Side-chain substitutions in an antibody Fv against a TGS domain-containing protein

The site on this gammaproteobacterial TGS domain-containing protein posed a mixed chemical problem. Aliphatic and aromatic side chains lay among acidic, basic and hydroxyl groups, so a binder had to cover nonpolar surface while leaving nearby polar groups either paired or in water.

Target sequence: LAHGSNPEEFLEHTKLELFSDQVYCFTPKGRLIALPRKAICIDFAYAVHTDIGNHCSRARINGVERPLVTELQNGDGVALA

Starting Fv: VH: QVHLEESGGGLVKPGGSLRLSCVASGFTSDEYFISWIRQAPGKGLEWLSYIFIEEGYASNADSMKGRFTISRDNARSSLYLQVHSLRVEDTAVYYCARIDYSGPHPSKYFSHWGQGTLVTVSS VL: QSALTQPPSASGTPGQRVTISCSGSSSNIGRNLVHWYQQLPGTAPKLLIYSNNKRPSGVPDRFSGSRSGTSASLAISGLRSEDEADYYCAAWDVSTGEAVFGTGTKVTVL

Predicted complex (target, then binder):
């Protein structure tokens, strides 16, 4: 699965249920992460793994470095450092 | 050891204002979300807001909009909840609590709580 | 703001097992983790169970939690007089981004 892929295309291929009241983001390896509304990069980091949340200091959203408190949008690809 | 201490409660007439304080110690408080939660007498718990102190990012319950403002001081040693236009319904014990995360789901929980400060709104 | 539904009370004799239910919706318990707080009389709440079934350090293993569907349950085995308290479930609601607490259950030790 491609990082940053169109969420509707991804869900169509995997037949996953898309809840319109959530935000869906991708890891660099293409893992789909479902997050609450108003979620920020810190929330994404912890959703991936507690250790990543505890130790990450930077985030890239769709290849652009952003603060960890940046609010995420549906379809965002998020890479953590 | 993690410690949170609220202050600023008291007796206030309807329409008045108060500023509640939360002082955190025993951890690097600007690296955590800190939340305000209240409990009316004989009632349950109600989440009000949280703030990530380092960045000043805050999120508030819809019920707080227009009357409650969460903020921090520049030294990041204190967290404040400003309550305006107080009503009898705002009578409650107000707690501050540290938010911790746990996986594998994006999950937040209130790991440590202060002892609370009582606000009484009465004529 | 919706509350998670709990029975208002539960009781048992020392040594018995007591369970407390917590009912929510697809936007909170159905899609997020459940946490439990104990509030002894006259004190602040204290974390009891987090992430459905995990105990923080210092919480005895007679406290356990579970989640199924849109509901959760707290069990207290080997009930003791010091367990007399109010118990609250909680979860974040994914549709609002807000925390939601249960209505609370008073446990009485007979």
């Amino acid at each position: 699965l491609a990082h940053g892929s169109n969420p509707e295309e991804f869900l169509e291929h995997t037949k996953l249920e898309l809840f319109s009241d959530q935000v869906y983001c991708f890891t660099p390896k293409g893992r789909l992460i479902a997050l609450p509304r108003k979620a920020i990069c810190i929330d994404f980091a912890y959703a991936v793994h507690t250790d990543i949340g505890n130790h990450c200091s930077r985030a890239r959203i769709n290849g652009v470095e952003r603060p960890l408190v940046t609010e995420l949008q549906n379809g965002d690809g998020v890479a953590l450092a | 050891q993690v410690h949170l201490e609220e202050s600023g409660g008291g007796l206030v007439k309807p329409g008045g204002s108060l500023r509640l304080s939360c002082v955190a110690s025993g951890f690097t408080s600007d690296e955590y979300f800190i939340s305000w939660i209240r409990q009316a007498p004989g009632k349950g718990l109600e989440w009000l807001s949280y703030i990530f102190i380092e960045e000043g990012y805050a999120s508030n319950a819809d019920s707080m909009k227009g009357r409650f403002t969460i903020s921090r001081d520049n030294a990041r040693s204190s967290l404040y909840l400003q309550v305006h236009s107080l009503r009898v319904e705002d009578t409650a014990v107000y707690y501050c609590a540290r938010i911790d995360y746990s996986g594998p789901h994006p999950s937040k929980y209130f790991s440590h709580w202060g002892q609370g400060t009582l606000v009484t709104v009465s004529s | 703001q919706s509350a998670l539904t709990q029975p208002p009370s539960a009781s048992g004799t020392p040594g018995q097992r007591v369970t407390i239910s917590c009912s929510g919706s697809s936007s909170n318990i159905g899609r997020n983790l459940v946490h439990w707080y104990q509030q002894l009389p006259g004190t602040a709440p204290k974390l009891l169970i987090y992430s459905n079934n995990k105990r923080p350090s210092g919480v005895p293993d007679r406290f356990s939690g579970s989640r199924s569907g849109t509901s959760a349950s707290l069990a207290i085995s080997g009930l003791r007089s010091e367990d007399e308290a109010d118990y609250y479930c909680a979860a974040w609601d994914v549709s609002t981004g807000e925390a939601v607490f249960g209505t609370g259950t008073k446990v009485t030790v007979l």

Structures and outcomes alike were computed, with no laboratory measurement. Binder residues are marked heavy or light and are numbered sequentially along each chain, not by an antibody convention.

In the starting model, heavy CDR-H1 and CDR-H2 covered target Ile40, Ile42 and Val69. CDR-H3 lay along the target helix bearing Asp43, Tyr46 and Thr50, and the light chain met the target loops around Asp21 and Pro36. Each candidate was made from the working design, the best so far, and compared with it.

(1) With isoleucine in place of heavy Tyr57, in CDR-H2, the complex was predicted to be less tight than that of the working design. The tyrosine had rested against target Ile40 and Val69, whereas the variant could not be placed reliably. Hydrophobicity alone was apparently insufficient, perhaps because a branched side chain covers this patch less well than a flat ring.

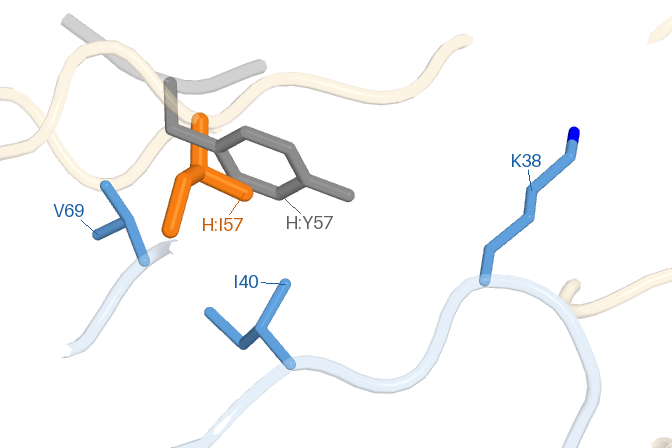
Isoleucine (orange) in place of heavy Tyr57 (gray), laid onto the earlier pose, with target Lys38, Ile40 and Val69 (blue). Only one of the repeated predictions is pictured each time, with dashes for its possible hydrogen bonds; the text follows the consensus of the predictions, so the two can differ.

(2) Serine in place of heavy Tyr101, in CDR-H3, gave a weaker binder by the model's reckoning. The tyrosine had lain against target Ile42, Asp43 and Tyr46 and hydrogen-bonded to Asp43. No dependable pose emerged with serine, which keeps a hydroxyl but probably lacks the reach and surface to engage this helix.

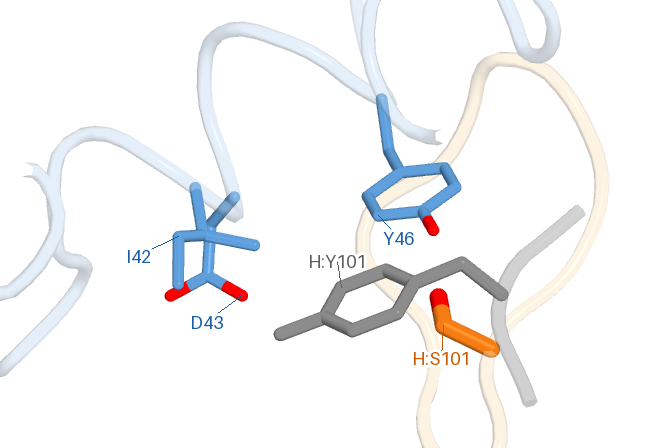
Serine in place of heavy Tyr101, with target Ile42, Asp43 and Tyr46.

(3) The candidate with histidine in place of heavy Tyr57 was expected to bind on par with the working design. Like the tyrosine, the imidazole contacted target Ile40 and Val69, suggesting that a smaller, more polar ring could do the same job. With no gain, the tyrosine was retained.

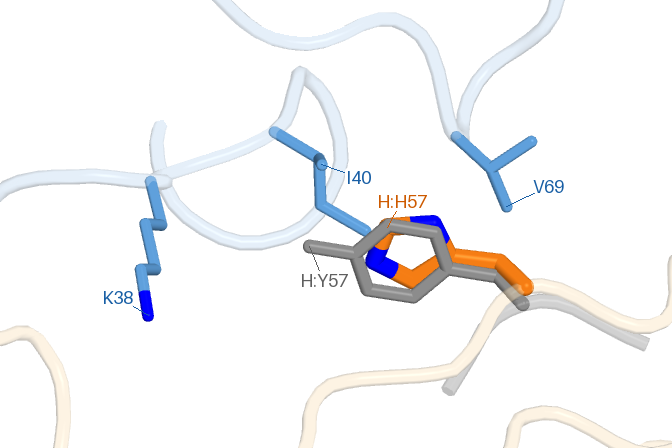
Histidine in place of heavy Tyr57, with target Lys38, Ile40 and Val69.

(4) Aspartate in place of heavy Tyr101 was combined with tryptophan, glutamate and glutamine in place of light Val94, Ser95 and Thr96, in CDR-L3. The predicted complex was less tight, and its geometry was uncertain. Light Val94 had contacted target Gln22 and Pro36 and shared a backbone hydrogen bond with Arg37, while light Thr96 had grazed target Lys38. The new carboxylates at heavy 101 and light 95 may have been repelled by target Asp43 and Asp21, respectively, although no single substitution could be blamed.

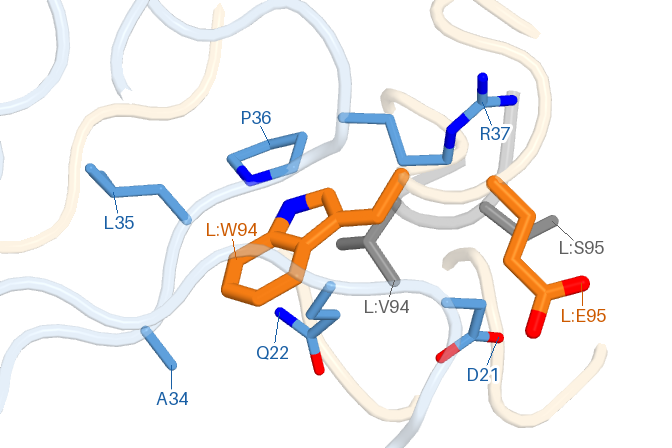
Tryptophan and glutamate in place of light Val94 and Ser95, laid onto the earlier pose, with target Asp21, Gln22, Pro36 and Arg37.

(5) Isoleucine in place of heavy Lys108, in CDR-H3, made a weaker binder in the model. The lysine had formed a salt bridge with target Asp43, and the variant had no well-defined pose. Isoleucine cannot pair with a carboxylate, so the loss of charge was a likely cause.

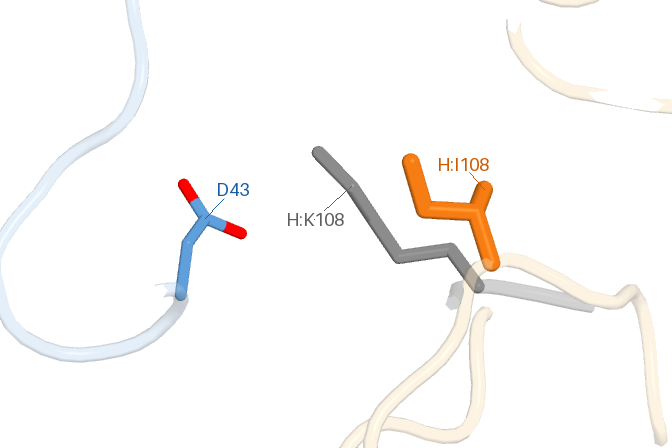
Isoleucine in place of heavy Lys108, laid onto the earlier pose, with target Asp43.

(6) This candidate carried tyrosine, glutamine and arginine in place of heavy Phe52, Tyr57 and Lys108, and tyrosine in place of light Gly97. It was expected to bind more weakly, and its contacts could not be assigned. Heavy Phe52 had covered target Ile42 and Val69, and light Gly97 had just reached target Arg37. Loss of the ring at heavy 57 or crowding at light 97 could have contributed, but the effects were not separable.

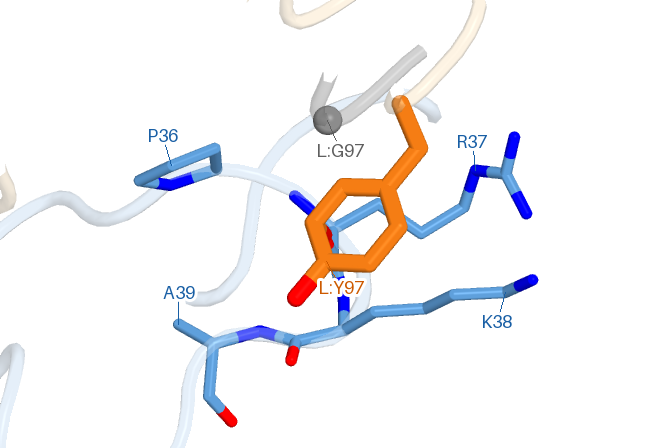
Tyrosine in place of light Gly97, with target Pro36, Arg37, Lys38 and Ala39.

(7) With tyrosine in place of light Ser95, the complex was computed to be less tight. The serine had sat against target Asp21, where a bulky ring may not have fitted, though no reliable pose was available to confirm this. The starting Fv remained the working design.

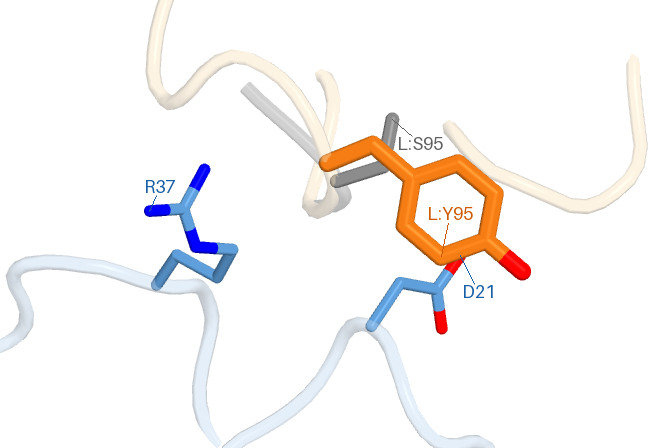
Tyrosine in place of light Ser95, laid onto the earlier pose, with target Asp21 and Arg37.

(8) Glutamate in place of heavy Gly103, in CDR-H3, gave a stronger binder by the model's reckoning and was carried forward. Glycine had offered target Thr50 only a backbone hydrogen bond. Glutamate lay against that threonine and hydrogen-bonded to both its side chain and its backbone, a fuller engagement that plausibly explained the gain.

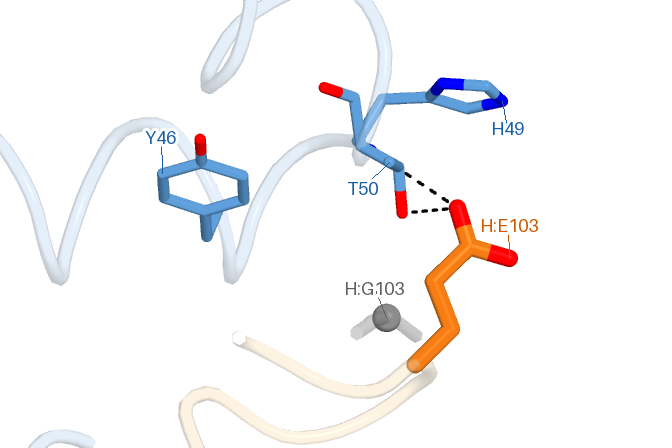
Glutamate in place of heavy Gly103, with target Tyr46, His49 and Thr50.

(9) Alanine and asparagine in place of heavy Ser59 and Glu103 were combined with arginine and histidine in place of light Ser27 and Ser95. Far weaker binding was expected, and no trustworthy pose was found. Heavy Ser59 and light Ser27 had only brushed target Lys38 and Asp21, respectively. More seemed at stake at heavy Glu103, which had held target Thr50, and at light Ser95, which had touched target Asp21 and made a backbone hydrogen bond to Arg37, but neither substitution was isolated.

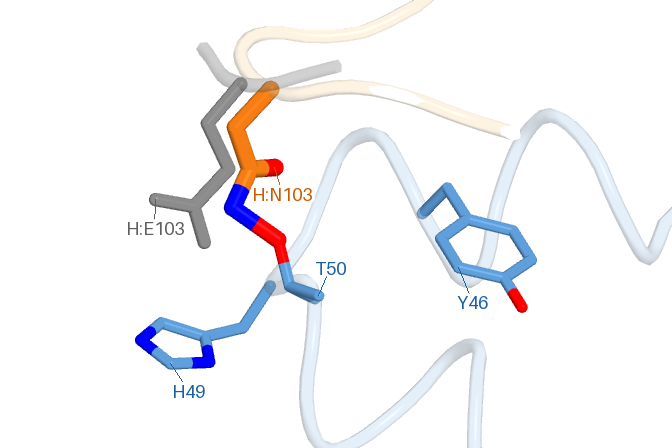
Asparagine in place of heavy Glu103, with target Tyr46, His49 and Thr50.

(10) With aspartate and glutamate in place of heavy Glu55 and Pro106, and isoleucine and serine in place of light Val94 and Thr96, the predicted complex was far less tight. Its arrangement was unresolved. Heavy Pro106, in CDR-H3, had nestled against target Leu35 and Ala47, a nonpolar surface probably ill suited to a carboxylate. The heavy-chain contact with target Val69 and the light-chain contacts around target Pro36 may also have suffered.

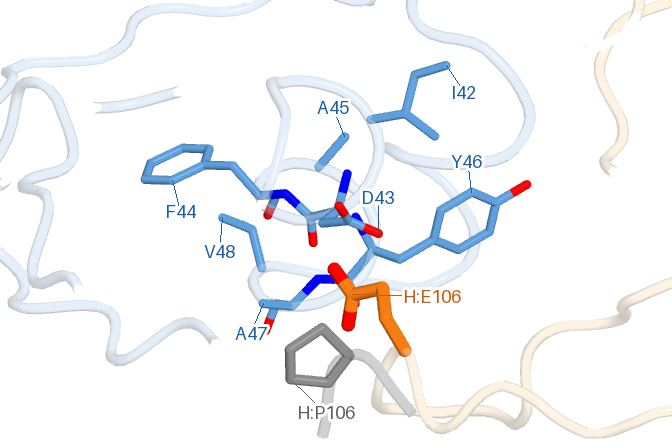
Glutamate in place of heavy Pro106, laid onto the earlier pose, with target residues Ile42 through Val48.

(11) Aspartate in place of heavy Glu55, alone, gave a far weaker binder in the model and was not kept. This CDR-H2 glutamate had leaned on target Val69, and the variant could not be positioned with confidence. Aspartate keeps the charge and is only one methylene shorter, so the contacts did not explain the size of the loss.

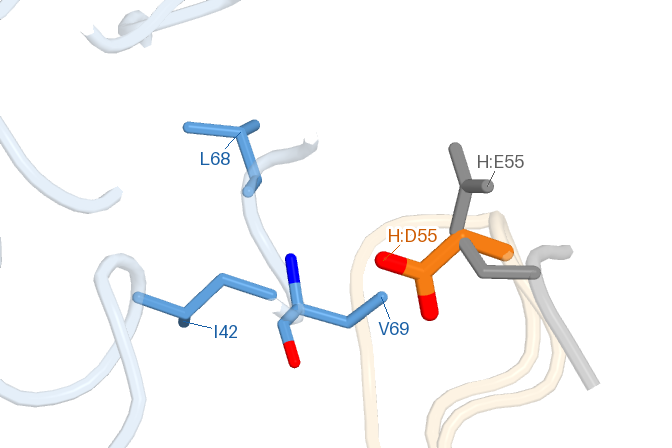
Aspartate in place of heavy Glu55, laid onto the earlier pose, with target Ile42, Leu68 and Val69.

(12) The candidate with tyrosine, aspartate, alanine and glycine in place of heavy Phe52, Glu55, Ser102 and Pro104 was expected to bind more strongly and became the working design. Heavy Tyr52 reached target Ile42 and Val69, whereas the phenylalanine had by then contacted only Ile42. Heavy Asp55 still met target Val69, and heavy Ala102 grazed target Thr50, where the serine had made no steady contact. Heavy Pro104 had scarcely reached target Ala47, but the glycine backbone hydrogen-bonded to target Thr50. Heavy His105 also gained a backbone-to-backbone hydrogen bond with target Tyr46, and heavy Pro106 a contact with target Pro36. A freer CDR-H3 may have settled closer to the helix, although the gain belonged to the set. Heavy Asp55, costly alone, was either tolerated or outweighed here.

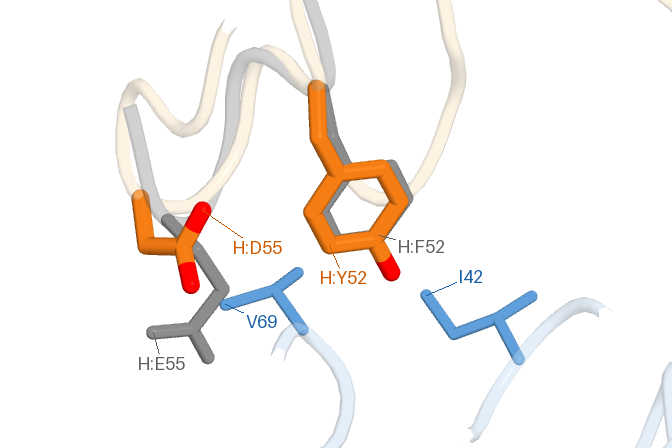
Tyrosine and aspartate in place of heavy Phe52 and Glu55, with target Ile42 and Val69.

(13) With phenylalanine in place of heavy Tyr57, the complex was predicted to be tighter, and the substitution was kept. The ring stayed on target Ile40 and Val69 but gave up the tyrosine's contact and hydrogen bond with target Glu71. That bond may not have repaid the cost of stripping water from the hydroxyl, though the contacts alone did not account for the gain.

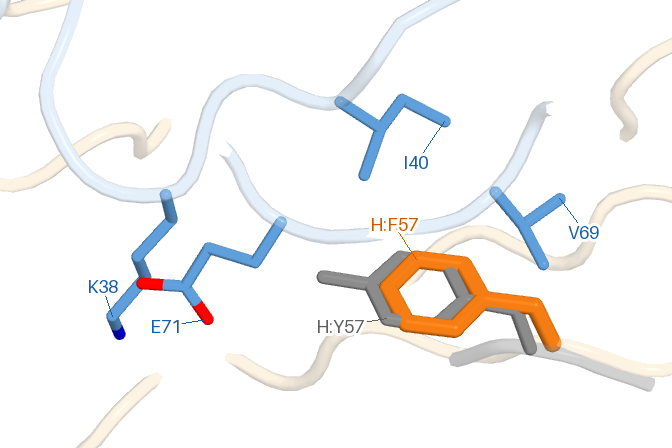
Phenylalanine in place of heavy Tyr57, with target Lys38, Ile40, Val69 and Glu71.

(14) Arginine in place of heavy Tyr101 gave a far weaker binder by the model's reckoning, with no credible pose. Arginine could in principle have paired with target Asp43, but it probably could not reproduce the ring's fit against target Ile42 and Tyr46.

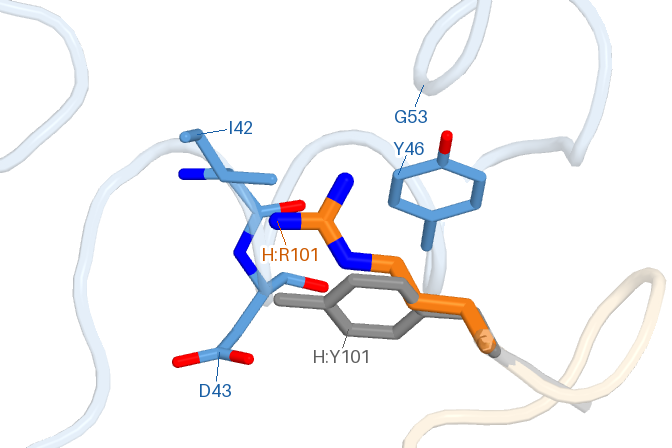
Arginine in place of heavy Tyr101, laid onto the earlier pose, with target Ile42, Asp43, Tyr46 and Gly53.

(15) The candidate with proline in place of heavy Gly104, a return to the starting residue, was expected to bind far more weakly and was discarded. The glycine backbone had hydrogen-bonded to target Thr50, whereas the variant's placement was uncertain. Proline restricts the backbone and lacks an amide hydrogen, either of which could have hindered the loop's approach. This reversal isolated heavy Gly104 as important in the working design.

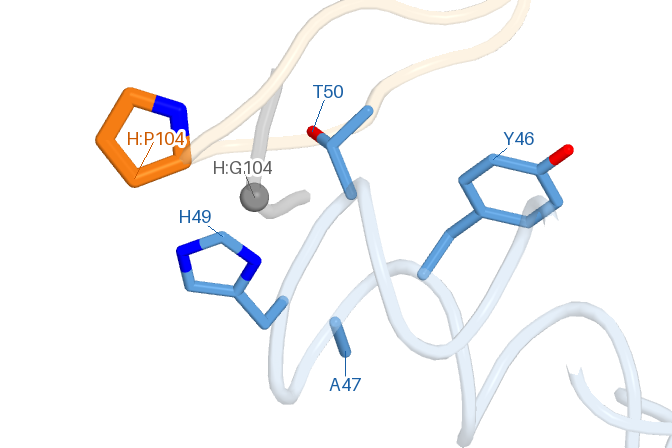
Proline in place of heavy Gly104, laid onto the earlier pose, with target Tyr46, Ala47, His49 and Thr50.

The best design overall was candidate 13, which had a confidently modelled interface and was predicted to bind far more strongly than the starting Fv. It carried heavy Tyr52, Asp55, Phe57, Ala102, Glu103 and Gly104, with the light chain unchanged.

Final Fv: VH: QVHLEESGGGLVKPGGSLRLSCVASGFTSDEYFISWIRQAPGKGLEWLSYIYIEDGFASNADSMKGRFTISRDNARSSLYLQVHSLRVEDTAVYYCARIDYAEGHPSKYFSHWGQGTLVTVSS VL: QSALTQPPSASGTPGQRVTISCSGSSSNIGRNLVHWYQQLPGTAPKLLIYSNNKRPSGVPDRFSGSRSGTSASLAISGLRSEDEADYYCAAWDVSTGEAVFGTGTKVTVL

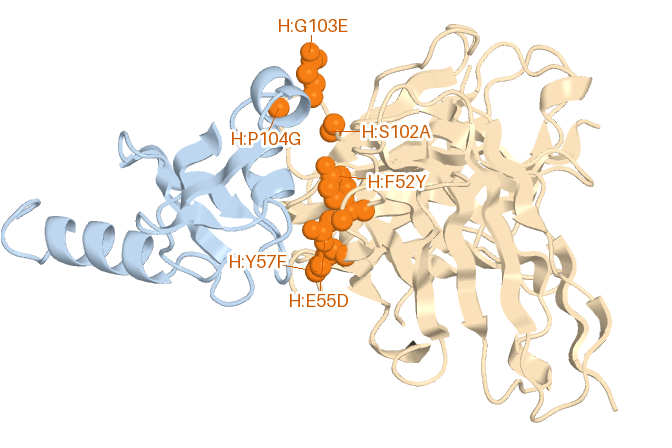
The final complex, with the target pale blue, the binder pale orange and the side chains that differ from the start as orange spheres.

Against this target, the predictions favored aromatic cover of target Ile40, Ile42 and Val69 by heavy positions 33, 52 and 57, with phenylalanine the best residue tried at 57. Along the helix they favored heavy Tyr101 and Lys108 at target Asp43, a flexible glycine at heavy 104 near target Thr50, and probably the nonpolar heavy Pro106. Glutamate at heavy 103 helped when introduced, although it was not among the main final contacts.

At the target loops, the favored design kept light Arg31 paired with target Asp21, light Val94 against target Pro36 and a small residue at light 95. Heavy Asp62 and light Glu98, neither of which was varied, formed salt bridges with target Lys38. The predictions argued against replacing heavy Tyr101, removing the ring at heavy 57 or the charge at heavy 108, placing proline at heavy 104, adding bulk at light 95, and shortening heavy Glu55 on its own.